Scientist: What surface does this antibody Fv cover on its target, a bacterial repeat domain-containing protein from Methanobacterium?

Colleague: A patch of strands and adjoining loops, mixing hydrophobic and polar side chains. All structures and binding changes here come from computation, not measurement.

Scientist: The target, possibly a single domain, is: MTCQVRIHAGDNGSVSPQGEFEVEQSSHVYILAEPEPGYQVEMWYINGNQLYGGTKQFRVTAINNELEIRVTFSRTQ

The starting heavy (HC) and light (LC) chains, each numbered sequentially, are: VH: QVQLQQSGPGLVKPSQTLSLTCAISGDSDSGGIKIRNWIRQSPSRGLEWLGRIYYKIEGLNDYALSVKSRITINPDTSKNQFSLQLNSVTPEDTAVYYCAREERTEDSEESIWGQGTLVTVSS VL: DIQMTQSPSSLSASVGDRVTITCRASQTVSHLLAWYQQKPGKAPKLLIYAASNLQSGVPSRFSGSGSGTDFTLTISSLQPEDFATYYCQQLYSPYTFGQGTKVEIK

Predicted starting complex, target first:
Amino acid sequence: MTCQVRIHAGDNGSVSPQGEFEVEQSSHVYILAEPEPGYQVEMWYINGNQLYGGTKQFRVTAINNELEIRVTFSRTQ
Amino acid sequence: QVQLQQSGPGLVKPSQTLSLTCAISGDSDSGGIKIRNWIRQSPSRGLEWLGRIYYKIEGLNDYALSVKSRITINPDTSKNQFSLQLNSVTPEDTAVYYCAREERTEDSEESIWGQGTLVTVSS
Amino acid sequence: DIQMTQSPSSLSASVGDRVTITCRASQTVSHLLAWYQQKPGKAPKLLIYAASNLQSGVPSRFSGSGSGTDFTLTISSLQPEDFATYYCQQLYSPYTFGQGTKVEIK
Repeated sequence: MTCQVRIHAGDNGSVSPQGEFEVEQSSHVYILAEPEPGYQVEMWYINGNQLYGGTKQFRVTAINNELEIRVTFSRTQ
Repeated sequence: QVQLQQSGPGLVKPSQTLSLTCAISGDSDSGGIKIRNWIRQSPSRGLEWLGRIYYKIEGLNDYALSVKSRITINPDTSKNQFSLQLNSVTPEDTAVYYCAREERTEDSEESIWGQGTLVTVSS
Repeated sequence: DIQMTQSPSSLSASVGDRVTITCRASQTVSHLLAWYQQKPGKAPKLLIYAASNLQSGVPSRFSGSGSGTDFTLTISSLQPEDFATYYCQQLYSPYTFGQGTKVEIK
């Protein structure tokens, strides 16, 4: 039983891990965003849904067949 | 189907901590993004969202600015529950408190609320 | 925070009337708007999600429209069981609710 994971960052920062890979169901995936200087995390998206309340990092448990994660960045000012 | 059952005391003294628990039954792990919320309602303030956590996601807790310094929402995954703690309460925190569980997919949204708990803050 | 302003605050209408309730957001919320019905002593019940989608089990006389900042809930033919208070909620940012619209049936 696996979960297809896709993780990508928008402009002005990076995310790790990035790209496409598979994990076992119930595995923990640790996500870290690295904004470029002068930028901050604007929004996280998981399976197309906006999620607030985060810092630069969080942990998600792979409980579906797919896990798509995207992060956007905005200028701090 | 999915049902939410609230528990916790209905009377809290000023300066103490309000503590409530929401138990979820009939929910599955698969599906969309599942969001667990606390909301309160009073005649003077109406419906007021307090905060949320995301099922099986840790580090994205989100709290309303009005209570952010006093609130904590925690999961208890082994019991399929989540809790509200609101510190240093005053009579202005008197309200009916609701837990709610949302599920979002690209094309749908579901929102199921607990039965509500009246919490009175008084001496 | 995004402020949600409902209009009117209350209304009285007869069975069979068309009822329209509006909700205005202080900034765009895209289509991320829900409508709830609350009857006395009960939790709110979801009627409409994503501005216009009818929740399963909700009568077809309820409909929603709008996007961005201006939204409308319509009850095409008011029924006695529609006596309730109606709330909009934006889901674009930290959630906020409108102040409610109380619908009274004559």

Take HC S to N at position 30 with G to S at 31. S30 grazes target I63 and N64, and G31's backbone hydrogen-bonds to N64. Which ranks higher, this design or the starting template?

Colleague: The template is predicted to bind far more strongly. S31 only brushes N64, and LC Y92 loses its hydrogen bond to target Y52. Position 31 may lack room for a side chain, though either substitution could be responsible.

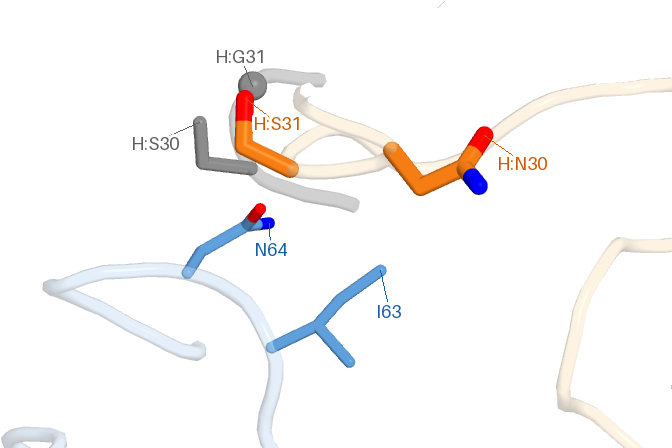
HC S30N and G31S near target I63 and N64, with old side chains gray, new ones orange and target residues blue. Here and below, any dashes link polar atoms that lie close in one sampled model; the text follows the consensus of the predictions, so the two can differ.

Scientist: Is HC N to S at 61 with E to D at 106 predicted to bind better? The originals skim target G53 and N47, respectively.

Colleague: No, far worse, with no reliable pose. Such light contacts don't explain it.

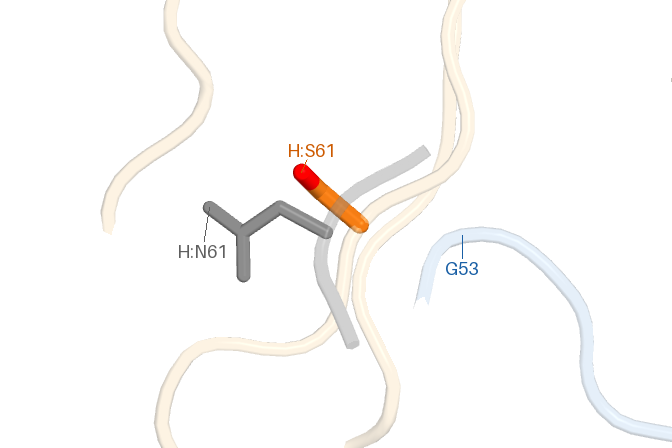
HC N61S beside target G53.

Scientist: Does HC E to S at 110 with LC Y to G at 92 leave binding better or worse? E110 has no stable contact; Y92 makes a backbone hydrogen bond to target Y52.

Colleague: Better, by prediction, so this becomes the template. S110 stays clear and G92 merely grazes Y52. Shedding bulk or charge might help, but neither substitution is isolated.

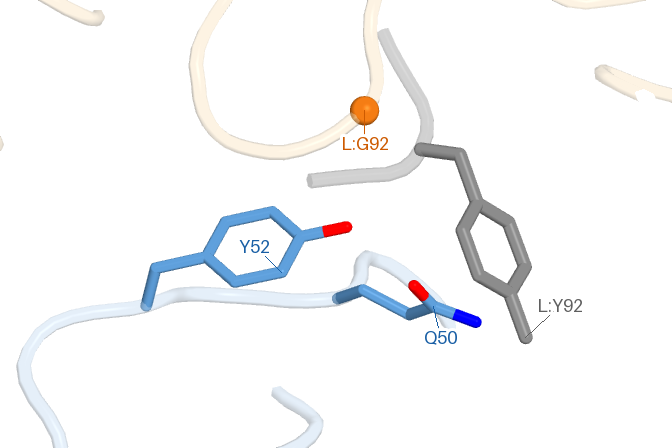
LC Y92G with target Q50 and Y52.

Scientist: How do HC Y to F at 54 and G to H at 59 alter recognition? Y54 rests on target L51 and hydrogen-bonds to Y52's backbone; G59 makes a backbone hydrogen bond to T55.

Colleague: Predicted recognition worsens sharply, leaving no dependable pose. Phenylalanine lacks the hydroxyl and histidine may crowd the site; either could matter.

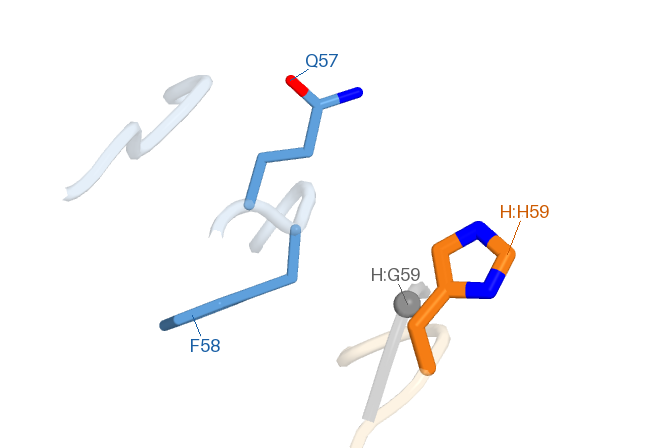
HC G59H near target Q57 and F58.

Scientist: Rank LC L to I at 32 with L to N at 91 against the template. Neither leucine steadily touches the target.

Colleague: The variant is predicted stronger, and both substitutions carry forward. I32 stays clear, while N91 just reaches target Y52. The contacts hardly explain the gain; perhaps the loops settle differently.

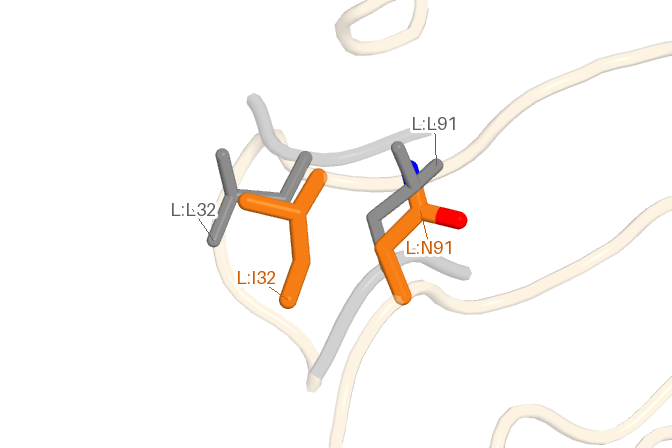
LC L91N and L32I, with no target residue close enough to draw.

Scientist: Is HC E to S at 58 with E to K at 103 a predicted improvement? E58 pairs backbones and forms a salt bridge with target R59; E103 has no lasting contact.

Colleague: No, it is far worse. The pose changes, with S58 pairing backbones with target E22 and K103 making no steady contact. Losing the salt bridge is a plausible cause.

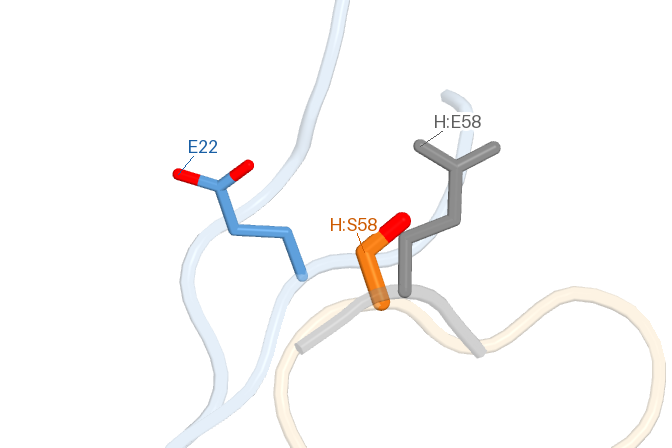
HC E58S with target E22.

Scientist: Better or worse with HC D to E at 107, which has no steady target contact?

Colleague: Neither; predicted binding is about equal, so the template stays. E107 keeps the charge and still doesn't engage. HC G31's hydrogen bond to target N64, missing in this template, reappears without evident benefit.

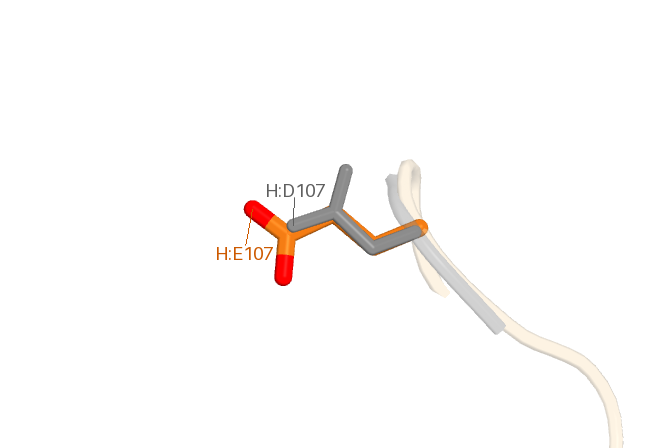
HC D107E, with no target residue close enough to draw.

Scientist: What does HC S to A at 30 do to recognition? Here that serine has no consistent contact.

Colleague: Predicted recognition improves, making this the template. A30 brushes target I63 and N64, and HC G31 regains its bond to N64. A small nonpolar group may suit I63; the bond alone seems insufficient, given the previous design.

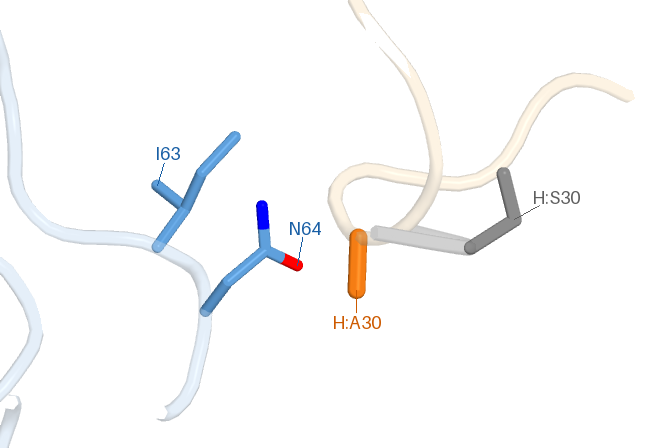
HC S30A beside target I63 and N64.

Scientist: Which binds more strongly, the template or HC R to Y at 52? The arginine lies against target Y52.

Colleague: The template, by a wide predicted margin. The new tyrosine only skims target Y52 and G53, and HC D62 loses contact with both. Arginine may provide a cation–aromatic interaction while helping position D62.

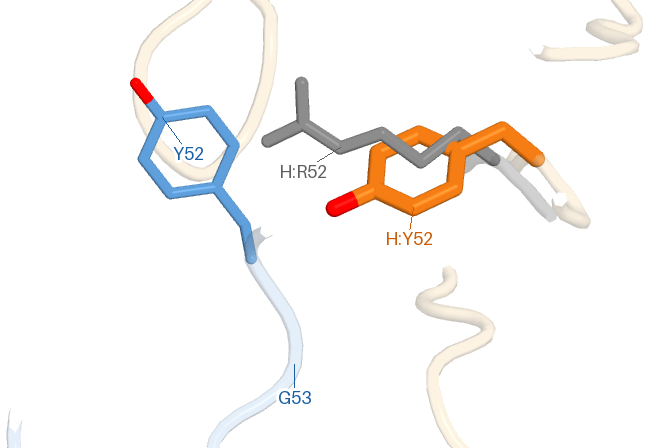
HC R52Y with target Y52 and G53.

Scientist: Should HC G to Y at 31 with Y to L at 55 bind better? G31 hydrogen-bonds to target N64, and Y55 leans on I63.

Colleague: No, the prediction is far worse. Y31 rests against N64 without that bond, while L55 and HC K56 both lose I63. Weaker coverage of that hydrophobic residue may contribute.

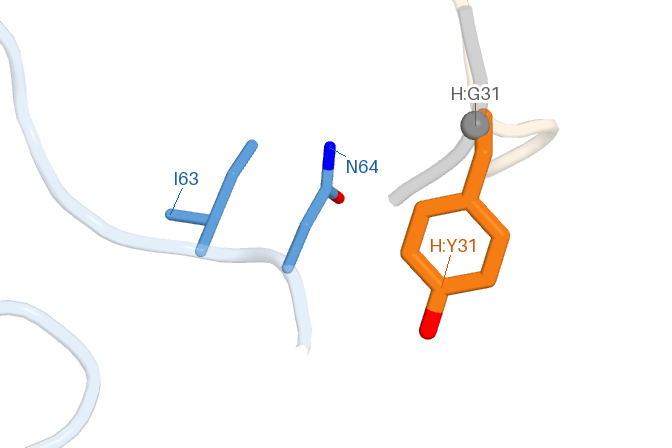
HC G31Y near target I63 and N64.

Scientist: Tell me how binding fares with HC I to W at 33 and R to F at 52. I33 contacts target I46 and N49; R52 contacts Y52.

Colleague: Much worse, as modelled. W33 adds target V60, I63 and L67, F52 keeps Y52, and HC E106 gains a salt bridge to R70. But HC G31, Y55 and D62 lose N64, I63 and Y52, respectively. The new contacts apparently cannot compensate.

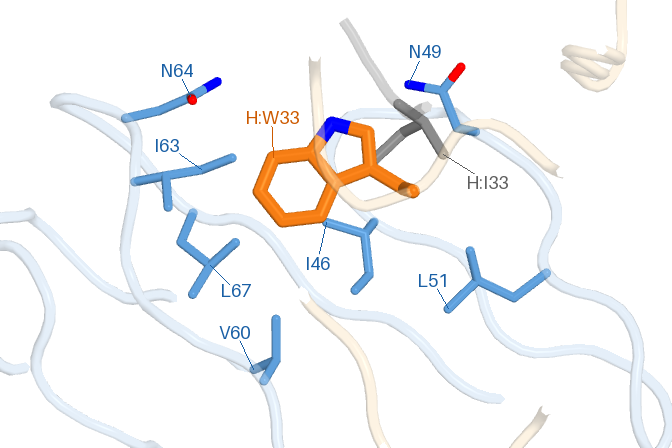
HC I33W among target I46, N49, L51, V60, I63, N64 and L67.

Scientist: How is recognition affected by HC Y to I at 55 alone, where tyrosine covers target I63?

Colleague: It is predicted to worsen greatly. I55 makes no steady contact, HC K56 loses I63 and HC L60 loses target T55, although HC I57 gains I46. Like leucine, isoleucine probably lacks the ring's reach.

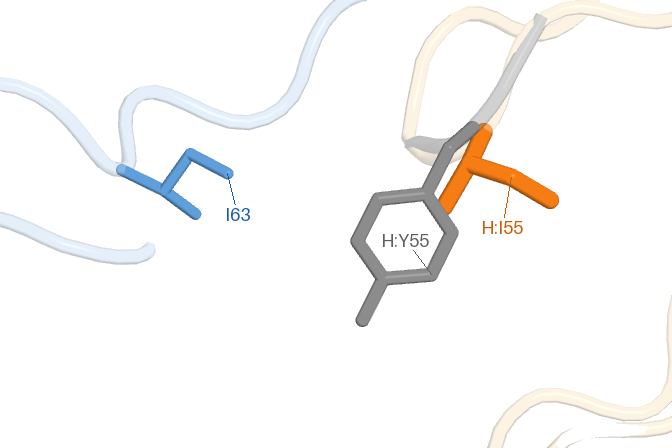
HC Y55I with target I63.

Scientist: Rank HC D to E at 29 with G to A at 59. D29 grazes target I63; G59 here skims T55, Q57 and F58.

Colleague: The template is computed to be far stronger. The light contacts persist and don't explain it. Position 59 may need glycine's backbone freedom, but E29 could also be responsible.

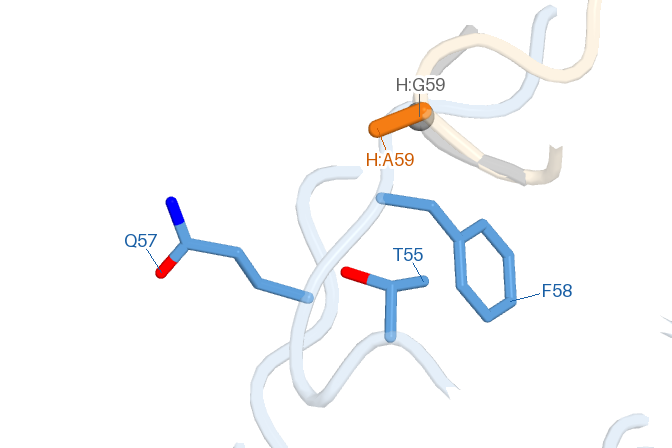
HC G59A beside target T55, Q57 and F58.

Scientist: Is HC E to S at 58 predicted better by itself? The glutamate has its backbone pairing and salt bridge with target R59.

Colleague: No, far worse. Again the pose changes and S58 pairs with target E22. This substitution suffices, suggesting the charge pair keeps the backbones in register.

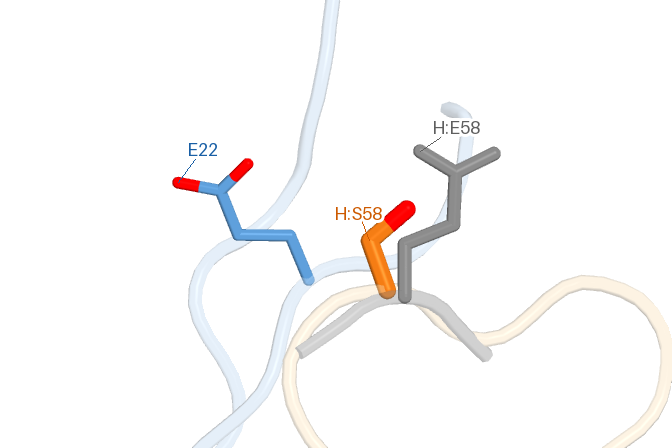
HC E58S and target E22.

Scientist: Better or worse with HC K to N at 56 and LC G back to Y at 92? K56 pairs backbones with target T61 and lies against T61 and I63; G92 brushes Y52.

Colleague: Far worse in the prediction. In a different pose, N56 makes a backbone hydrogen bond to target N64, while Y92 contacts and hydrogen-bonds to G53 and G54. Lost lysine packing or restored bulk could drive the shift.

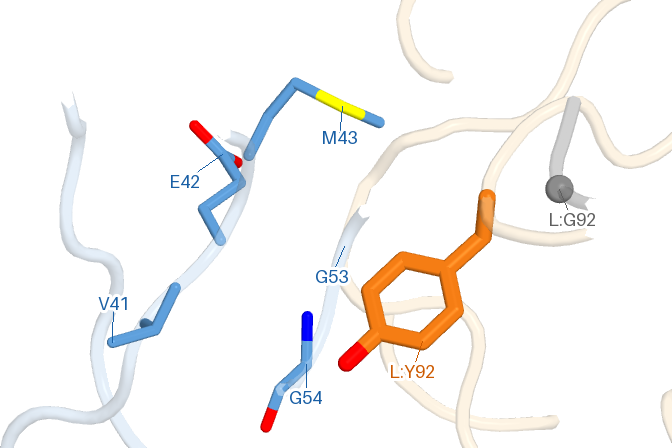
LC G92Y with target V41, E42, M43, G53 and G54.

Scientist: How do HC I to N at 33 and R to V at 52 change recognition? The originals meet target I46 and N49, and Y52, respectively.

Colleague: Predicted recognition deteriorates badly, with no trustworthy pose. Polar asparagine may suit I46 poorly, and valine lacks arginine's length and charge.

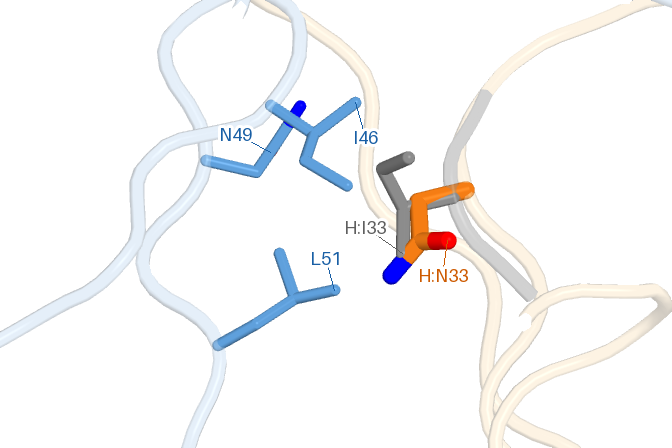
HC I33N near target I46, N49 and L51.

Scientist: And from those same contacts, how does HC I to L at 33 with R to L at 52 rank?

Colleague: The template is predicted far stronger. L33 keeps target N49 but trades I46 for L51, and L52 has no steady contact. Every substitution at 33 accompanies loss of the arginine, so its own effect remains unclear.

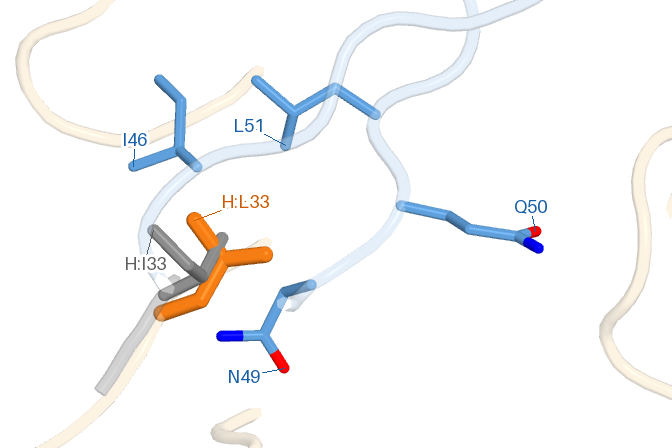
HC I33L with target I46, N49, Q50 and L51.

Scientist: Which design is best overall?

Colleague: The one combining HC S30A and E110S with LC L32I, L91N and Y92G: VH: QVQLQQSGPGLVKPSQTLSLTCAISGDSDAGGIKIRNWIRQSPSRGLEWLGRIYYKIEGLNDYALSVKSRITINPDTSKNQFSLQLNSVTPEDTAVYYCAREERTEDSESSIWGQGTLVTVSS VL: DIQMTQSPSSLSASVGDRVTITCRASQTVSHILAWYQQKPGKAPKLLIYAASNLQSGVPSRFSGSGSGTDFTLTISSLQPEDFATYYCQQNGSPYTFGQGTKVEIK

It is predicted to bind far better than the start. Its confidently modelled interface includes new hydrogen bonds from LC H31 to target Q50 and Y52.

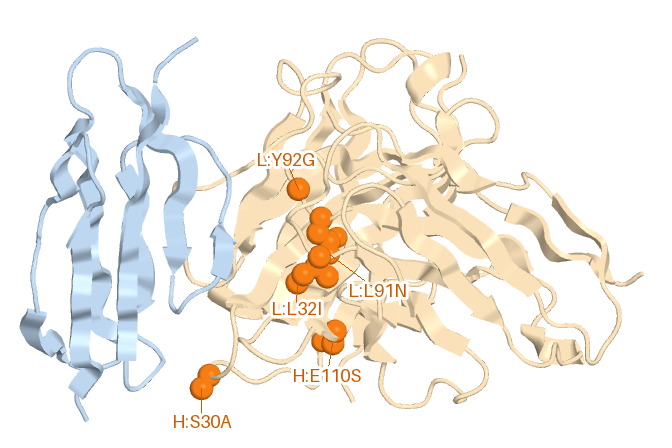
The final complex, target pale blue and binder pale orange, with side chains changed from the start as orange spheres.

Scientist: So what does this target want?

Colleague: The predictions favor preserving the second HC binding loop, which carries most of the interface. Single substitutions support arginine at 52 against target Y52, tyrosine at 55 over I63, and glutamate at 58 opposite R59. HC I57 and L60 supply hydrophobic contact around target F58, though they are untested.

Paired substitutions more tentatively favor keeping HC I33 against target I46, Y54 against L51, K56 along T61, and glycines at 31 and 59. Gains come at the edges, from alanine at HC 30 and the pairs that include smaller or more polar residues at LC 91 and 92. The predictions argue against shortening the central side chains, removing their charges, or adding bulk at the cost of established contacts.